# A nanobody against an archaeal Lrp/AsnC regulator

A tryptophan on a helix is the landmark of this site on an archaeal Lrp/AsnC family transcriptional regulator. Acidic side chains follow it along the helix, and loop residues lie nearby. The binder is a 122-residue nanobody. All structures and outcomes here are model predictions, untested by experiment.

Target sequence: MASLETQGTEQAFNKYYKDKIVTAIVGIETDVNRVEAVARSVVGHSYVEDTFIVTGDFDIILKVRFPEFWTLQEFLVDELSKVPGVRSIKTMMVLTTMKDQGKIMME

Starting nanobody: QVQLQESGGGSVQAGGSLKLSCAASGRTISRLRLGWFRQAPGQDREFVATISYKGSTYYADSVKGRFTISRDNAKNTGYLQMNSLKPEDTAVYYCAAGPPGAGSRASDYDYWGQGTQVTVSS

Structure prediction before any mutation:
């Protein structure tokens, strides 16, 4: 899933997410010696629900929930991208939550 | 806890300007989002503008280009500069503070001032 870095993608997601809570999965690559420091800098943010240090192509995975799409964009651009040691950010927008925290969310 | 107090309201002619202040006490606002909302008689409270603790701004379409939100963390104070005022800007203006992720919804904000009246006559 590609990150949301284009105007066209933002425009489409703004239309879909107008009036909805925005859920996203965010993958972060960090500098080798900065993984824990980056994780610690984000765990206290209001709408970062989960933070994991992981193996593989990313070093950190976040689950985030924001009240509006532009607040997620503000977090990514003005906060997360400026944390020392962040090398890249990939954002995967959640279209449907099927199960969360062990609870099935379907009706 | 934080207490908020608005000031700077008043009456002006259409086309005029006012600058509102929002003085905070009890604790620093340096990690809080600040917002301005307004409520005209018989209407719901309406989002006006918001500013992050790092200074990023977002405005309602109805005020974009005319209003400027700002903050001075050293003075523990937020501001709303209102230019080119119109009669439809007449309302009670409320300052609000909330978590960094708060947006344009009043329910996002935890702390509220008591409001200051702005009246714009034609």
């Amino acid at each position: 899933m590609a990150s949301l870095e284009t105007q066209g993608t933002e425009q489409a997601f703004n239309k879909y997410y107008k009036d909805k809570i925005v859920t996203a999965i965010v993958g972060i690559e960090t500098d080798v010696n900065r993984v824990e420091a980056v994780a610690r800098s984000v765990v206290g943010h209001s709408y970062v629900e989960d933070t994991f240090i992981v193996t593989g192509d990313f070093d950190i995975i976040l689950k985030v929930r924001f009240p509006e799409f532009w607040t997620l964009q503000e977090f990514l651009v003005d906060e997360l991208s400026k944390v020392p040691g962040v090398r890249s950010i990939k954002t995967m927008m959640v279209l449907t939550t099927m199960k969360d925290q062990g609870k099935i969310m379907m009706e | 806890q934080v207490q908020l107090q608005e000031s700077g309201g008043g009456s002006v002619q259409a086309g005029g300007s006012l600058k509102l202040s929002c003085a905070a006490s009890g604790r620093t606002i340096s990690r809080l989002r600040l917002g301005w909302f307004r409520q005209a008689p018989g209407q719901d409270r309406e989002f006006v503008a918001t500013i992050s603790y790092k200074g990023s701004t977002y405005y309602a379409d109805s005020v974009k280009g005319r209003f400027t939100i700002s903050r001075d963390n050293a003075k523990n104070t937020g501001y709303l500069q209102m230019n080119s005022l119109k009669p439809e800007d007449t309302a009670v203006y409320y300052c609000a503070a909330g978590p960094p992720g708060a947006g344009s919804r009043a329910s996002d904000y935890d702390y509220w001032g008591q409001g200051t009246q702005v009246t714009v006559s034609s």

Numbering is sequential along each chain and follows no antibody scheme. Replacements are always in the binder, and target residues are marked as such. Each candidate is built from, and compared with, the parent sequence, meaning the best design so far.

At the start, binder R33 in CDR1 forms a salt bridge with target E74. In CDR2, T50 and Y58 rest against target W70, while Y53 and S56 hydrogen-bond to target E79 and D78, respectively. CDR3 meets the loop carrying target P67 and E68.

## The acidic helix and neighbouring loops

What does Y53F+K54V+P100S+R105G do? Y53 packs and hydrogen-bonds at target E79, K54 grazes target D78 and E79, and P100 grazes target S46 and E79. R105 hydrogen-bonds to the backbone of target P67.

Prediction: The candidate is predicted to bind better and becomes the parent sequence. F53 keeps the packing on target E79, V54 settles against target D78, and S100 hydrogen-bonds to target H45 and E79. G105 only brushes target E68. Binder P99 now meets target S46 and Y47, and the G101 backbone bonds to target T71. A smaller, more flexible CDR3 may sit closer, but no replacement can be credited alone.

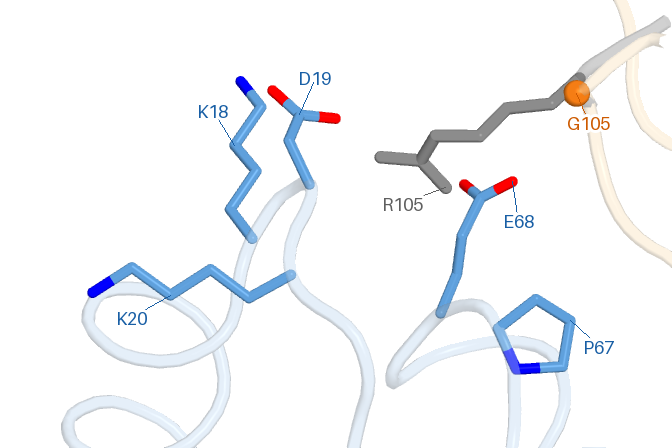
R105G beside target P67 and E68, with the old side chain in gray, the new one in orange and target residues in blue. Only one of the repeated predictions is pictured each time, with dashes for its possible hydrogen bonds; the text goes by what most predictions agree on, which may be fewer bonds.

How does A102P+G103P fare? Both CDR3 residues lightly touch target P67, W70 and T71.

Prediction: Predicted affinity decreases sharply, and no reliable binding pose emerges. Proline restricts the backbone and removes its amide hydrogen, so two in a row may prevent the loop from fitting here.

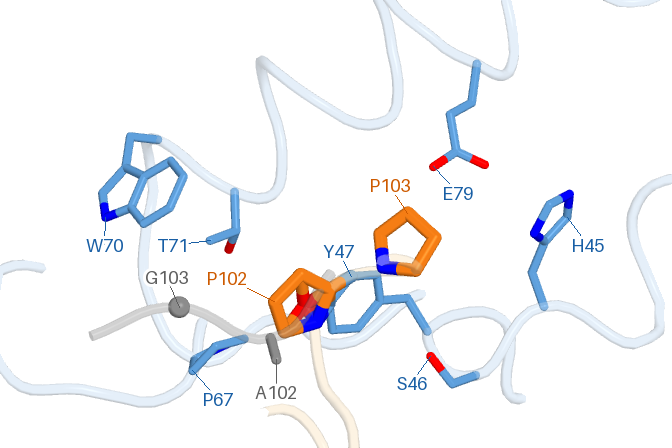
A102P+G103P near target Y47, P67, W70 and T71.

What follows from P99E+S100A+G103P+S104L? P99 lies against target S46 and Y47, S100 bonds to target H45 and E79, and G103 skims target P67 and W70. S104 hydrogen-bonds to target E68 through both backbone and side chain.

Prediction: It scores far below the parent sequence in silico, with no dependable pose. Losing two hydroxyls and adding a negative charge plausibly suits this acidic site poorly, though the effects cannot be separated.

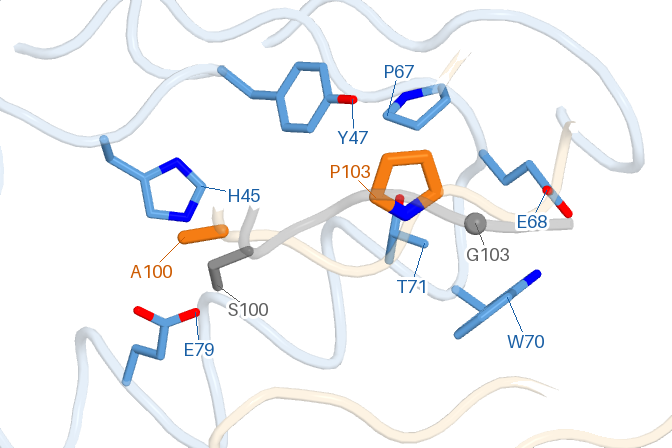
S100A+G103P, overlaid on the parent pose, near target H45, P67, E68 and E79.

## CDR2 and CDR3 along the helix

Does S56T change anything? This CDR2 serine hydrogen-bonds to target D78.

Prediction: Predicted affinity is essentially unchanged, and the parent sequence keeps S56. Threonine preserves the bond and also packs against target E74. The hydroxyl seems to do the useful work, with the extra methyl merely tolerated.

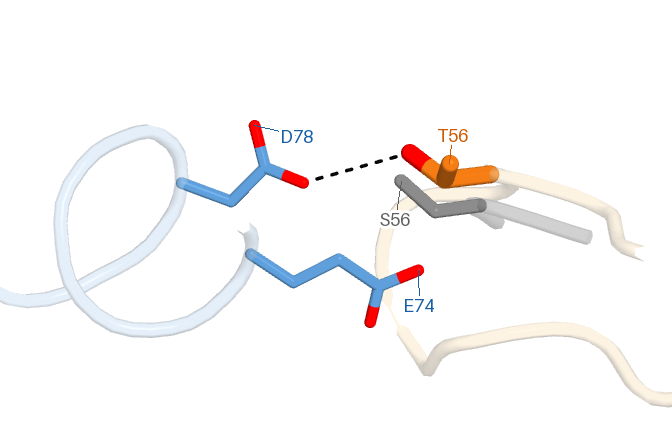
S56T beside target E74 and D78.

What about F53Y+S100G+G101D+G103D? F53 rests on target E79, S100 bonds to target H45 and E79, the G101 backbone bonds to target T71, and G103 brushes target E68 and its neighbours.

Prediction: A much weaker binder is expected, and it cannot be placed with confidence. The two aspartates may be repelled by the target's carboxylates, and the S100 hydroxyl is gone too. The part played by tyrosine is unresolved.

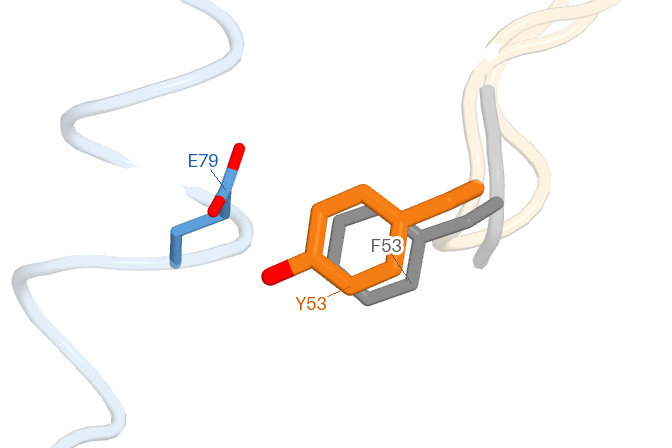
F53Y, overlaid on the parent pose, beside target E79.

What is the effect of S52N? In CDR2, S52 makes only slight contact with target E74.

Prediction: The candidate is predicted to bind far worse and has no convincing pose. Asparagine is only modestly larger and still polar, so the contacts do not explain the drop.

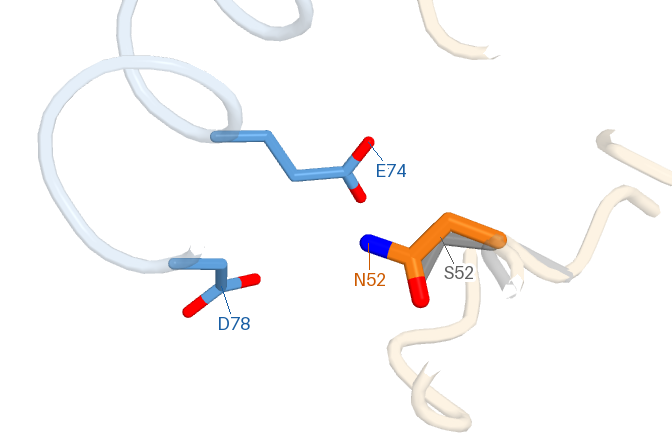
S52N, overlaid on the parent pose, near target E74 and D78.

How does G101R+A102L compare? G101 bonds through its backbone to target T71, and A102 grazes target Y47, P67, W70 and T71.

Prediction: It underperforms badly in silico, leaving no trustworthy pose. Although arginine complements the site's charge, two large side chains may not fit where the loop runs close to the target.

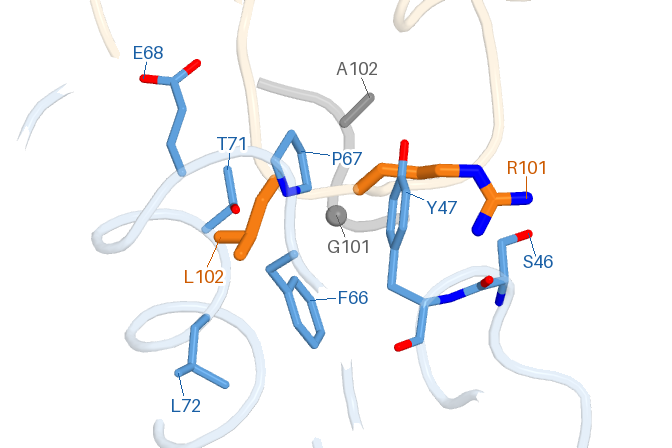
G101R+A102L, overlaid on the parent pose, near target Y47, F66, P67 and T71.

## Around target W70

What happens with R33H? The CDR1 arginine lies against target W70 and forms the salt bridge with target E74.

Prediction: Predicted affinity falls steeply, and the pose becomes uncertain. Histidine is shorter and mostly uncharged at neutral pH, so it probably cannot both cover the tryptophan and pair with the glutamate.

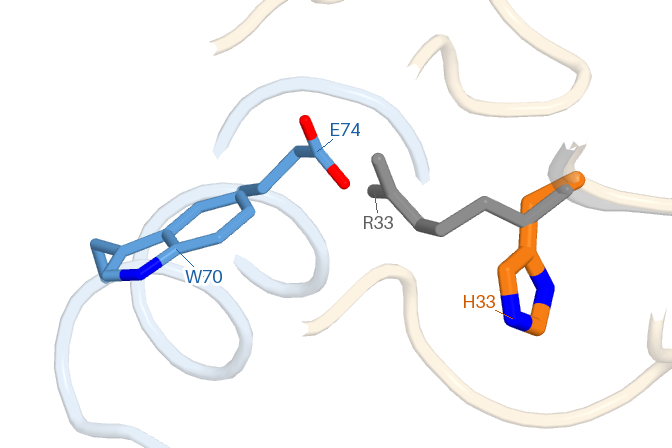
R33H, overlaid on the parent pose, beside target W70 and E74.

How does T50A+Y58H perform? Both CDR2 residues pack against target W70.

Prediction: This pair outperforms the parent sequence in silico and is carried forward. H58 keeps the packing and adds a hydrogen bond to target W70, while A50 hardly touches it. The G101 backbone bond to target T71 disappears. The new bond or the extra room around the tryptophan could account for the gain, but neither replacement is tried alone.

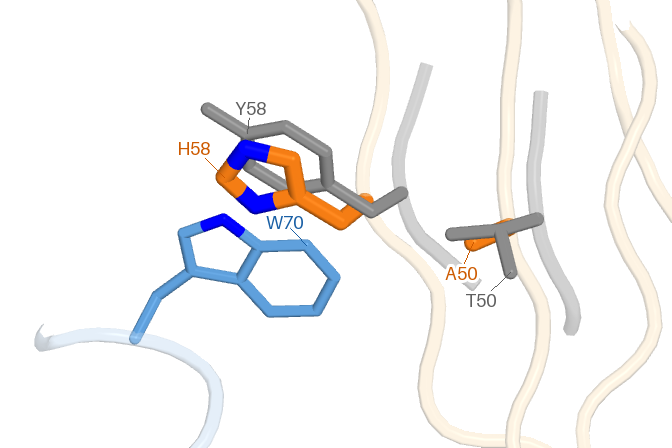
T50A+Y58H around target W70.

## Target S46, D78 and E79

What does P99D+S100N bring? P99 sits against target S46, and S100 hydrogen-bonds to target E79.

Prediction: The candidate is expected to be a far weaker binder, with no settled pose. Aspartate removes proline's rigidity and adds negative charge, while asparagine may not reproduce serine's bonding geometry.

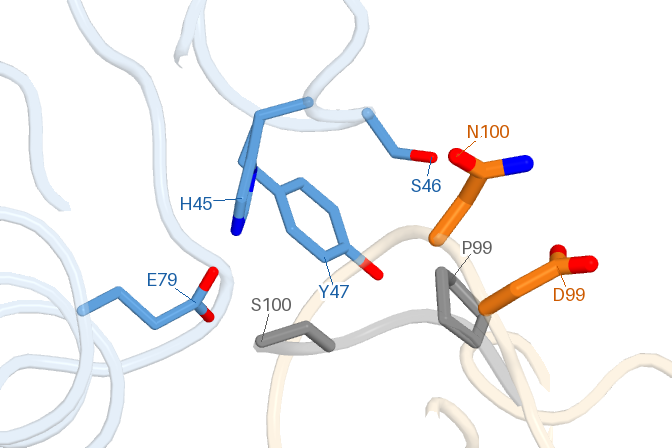
P99D+S100N, overlaid on the parent pose, near target H45, S46, Y47 and E79.

Where does S52N+V54R+S100M+D108M land? S52 grazes target E74 and D78, V54 rests on target D78, and S100 bonds to target E79. D108 packs against target P67, close to the like charge of target E68.

Prediction: It scores far below the parent sequence in silico. N52 packs on target E74 and bonds to target D78. R54 bonds to the backbone of target D78 but approaches the positive target K82. M108 meets target Y47, and binder D61 gains a salt bridge with target K18. However, M100 loses the bond to target E79, and P99 leaves target S46. These losses and the charge repulsion may outweigh the additions.

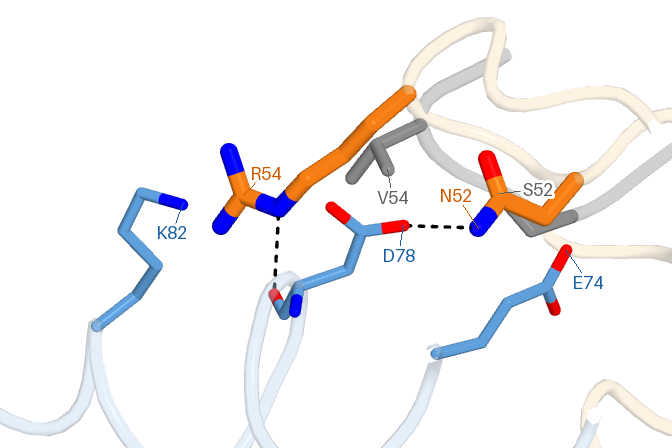
S52N+V54R near target E74, D78 and K82.

What does S52N do alone, now that the parent sequence carries A50 and H58? S52 lightly touches target E74 and D78.

Prediction: Predicted affinity increases, and this candidate becomes the parent sequence. N52 packs against target E74 and hydrogen-bonds to target D78, apparently reaching farther than serine can. The same replacement fared far worse before T50A+Y58H, so its value depends on context. Those smaller neighbours may give the amide room, although the contacts do not establish this.

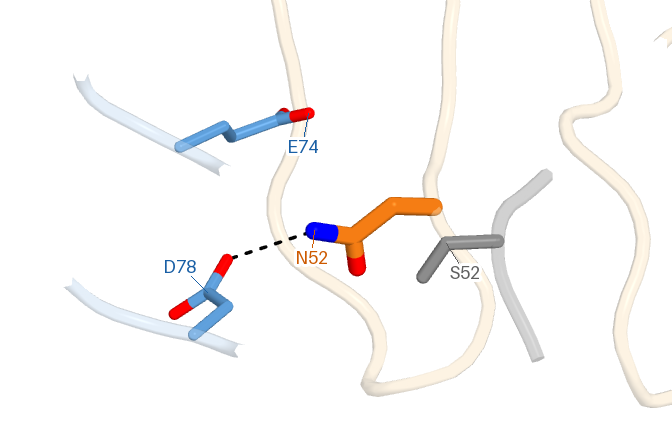
S52N beside target E74 and D78.

## CDR3 and the flanking loops

What does G101F do? The glycine lightly touches target Y47, F66, P67 and T71.

Prediction: The candidate is predicted to bind much worse. The ring packs against target Y47, F66, E74, F75 and E79, and N52 gains a bond to target E74. Yet both F53 and S100 lose their hold on target E79. The added bulk seems to displace contacts worth more than those it creates.

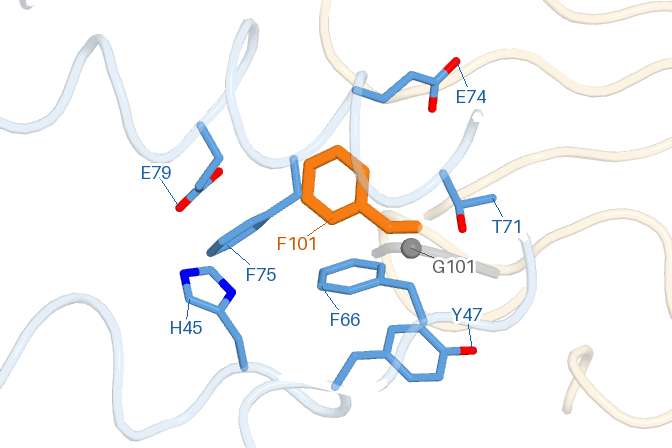
G101F among target Y47, F66, E74, F75 and E79.

How does S100D+A102G+S104P+D108V fare? S100 and S104 bond to target E79 and E68, respectively. A102 skims target Y47, W70 and T71, and D108 rests on target P67 near target E68.

Prediction: Predicted affinity drops heavily, and no credible pose remains. Aspartate would face a like charge, and proline lacks serine's hydrogen-bond donors. Any benefit from removing the D108 charge is hidden.

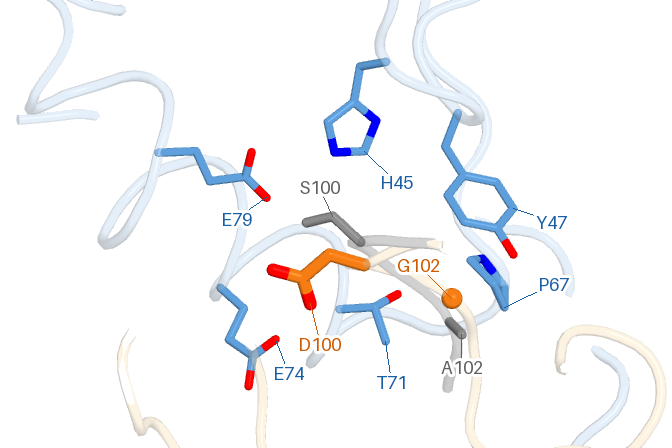
S100D+A102G, overlaid on the parent pose, near target Y47, T71 and E79.

What results from R33E+F53M+G101S+G105A? R33 contacts target W70 and E74, and F53 packs on target E79. G101 brushes target Y47, F66, P67 and T71, and G105 brushes target E68.

Prediction: It greatly underperforms in silico and cannot be positioned reliably. Turning the salt bridge with target E74 into a repulsion is a likely cause, though the other replacements may contribute.

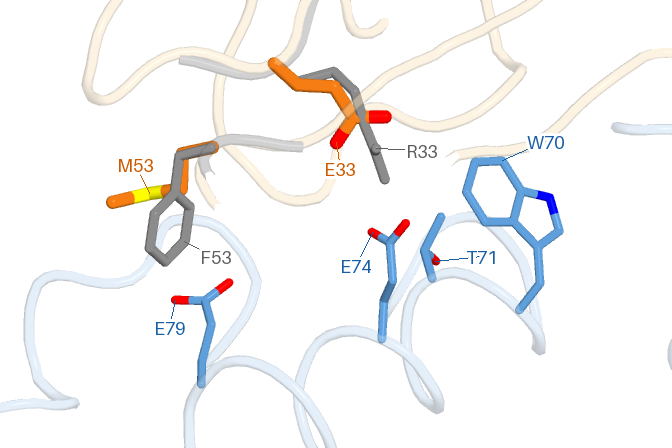
R33E+F53M, overlaid on the parent pose, near target W70, E74 and E79.

What is the effect of S100I alone? The serine hydrogen-bonds to target E79.

Prediction: A far weaker binder is expected. I100 only grazes target H45, Y47 and E79, and new contacts from N52 to target E74 and from P99 to target Y47 do not compensate. This suggests that the small hydroxyl side chain matters, in keeping with every other candidate that replaces S100.

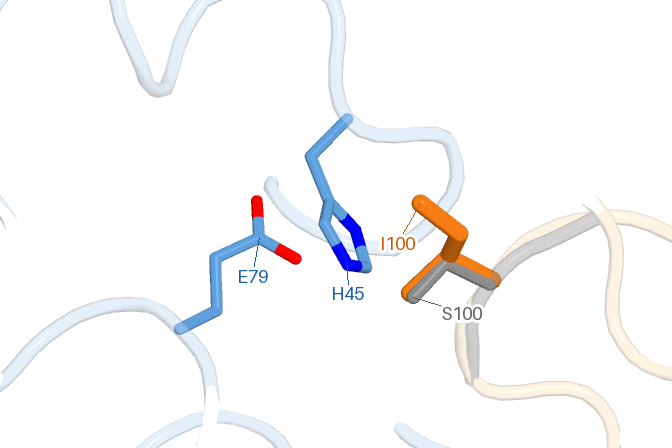
S100I near target H45 and E79.

How does S56L+G101L+A102L+G105Y compare? S56 bonds to target D78. G101 and A102 skim target Y47 and T71, and G105 skims target E68.

Prediction: It is predicted to bind far worse, without a well-defined pose. Leucine cannot keep the side-chain bond to target D78, and the larger CDR3 residues probably crowd the interface.

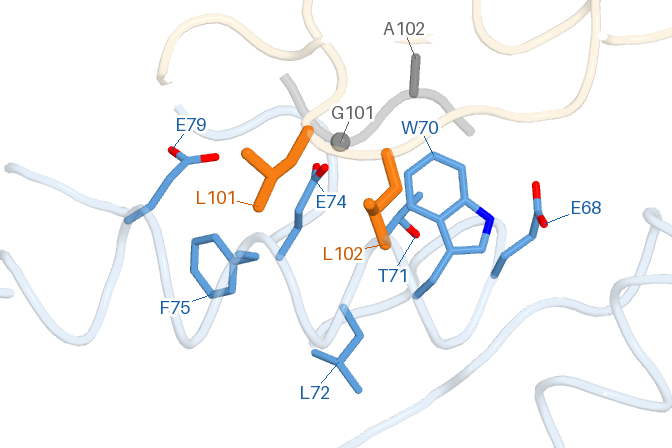
G101L+A102L, overlaid on the parent pose, near target W70, T71, E74 and F75.

What comes of R33Y+S56N+P99E+G103Y? R33 contacts target W70 and E74, S56 bonds to target D78, and P99 rests on target S46. G103 grazes target P67, E68, W70 and T71.

Prediction: In silico it scores far below the parent sequence and yields no reliable pose. The lost salt bridge, added negative charge and bulk at position 103 are all plausible causes.

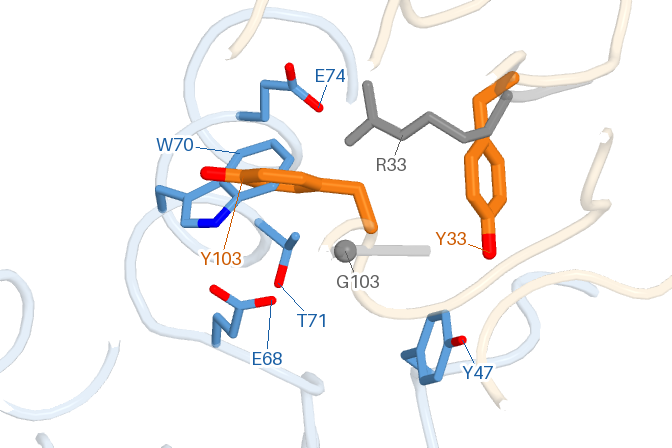
R33Y+G103Y, overlaid on the parent pose, near target E68, W70, T71 and E74.

## The resulting interface

The best design carries T50A+S52N+Y53F+K54V+Y58H+P100S+R105G. It is predicted to bind far better than the starting nanobody, with moderate confidence in the modelled interface.

Its sequence: QVQLQESGGGSVQAGGSLKLSCAASGRTISRLRLGWFRQAPGQDREFVAAINFVGSTHYADSVKGRFTISRDNAKNTGYLQMNSLKPEDTAVYYCAAGPSGAGSGASDYDYWGQGTQVTVSS

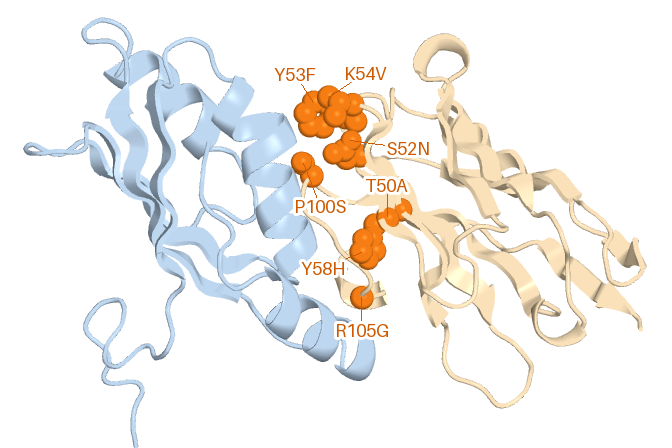
The whole final complex, with the target in pale blue, the binder in pale orange and side chains that differ from the start as orange spheres.

## What this target wants

Around target W70 and E74, the predictions favor a long, positive side chain at binder position 33, where arginine contacts both. They also favor H58, which packs and hydrogen-bonds at the tryptophan, together with a small A50.

For the target's carboxylates, the predictions favor compact, neutral hydrogen-bond donors. Serine or threonine at binder position 56 suits target D78, as does N52 once A50 and H58 are present. Binder S100 serves target E79, and S104 serves target E68. F53, V54 and P99 supply packing around these bonds, although their individual contributions are not isolated.

In CDR3, the predictions favor small residues at positions 101 to 103. They argue against bulk or proline there, against replacing R33 or S100, and against new acidic residues facing this acidic surface. Much of that evidence comes from combined replacements, and it is firmest for R33, S100 and G101, each of which is also changed alone.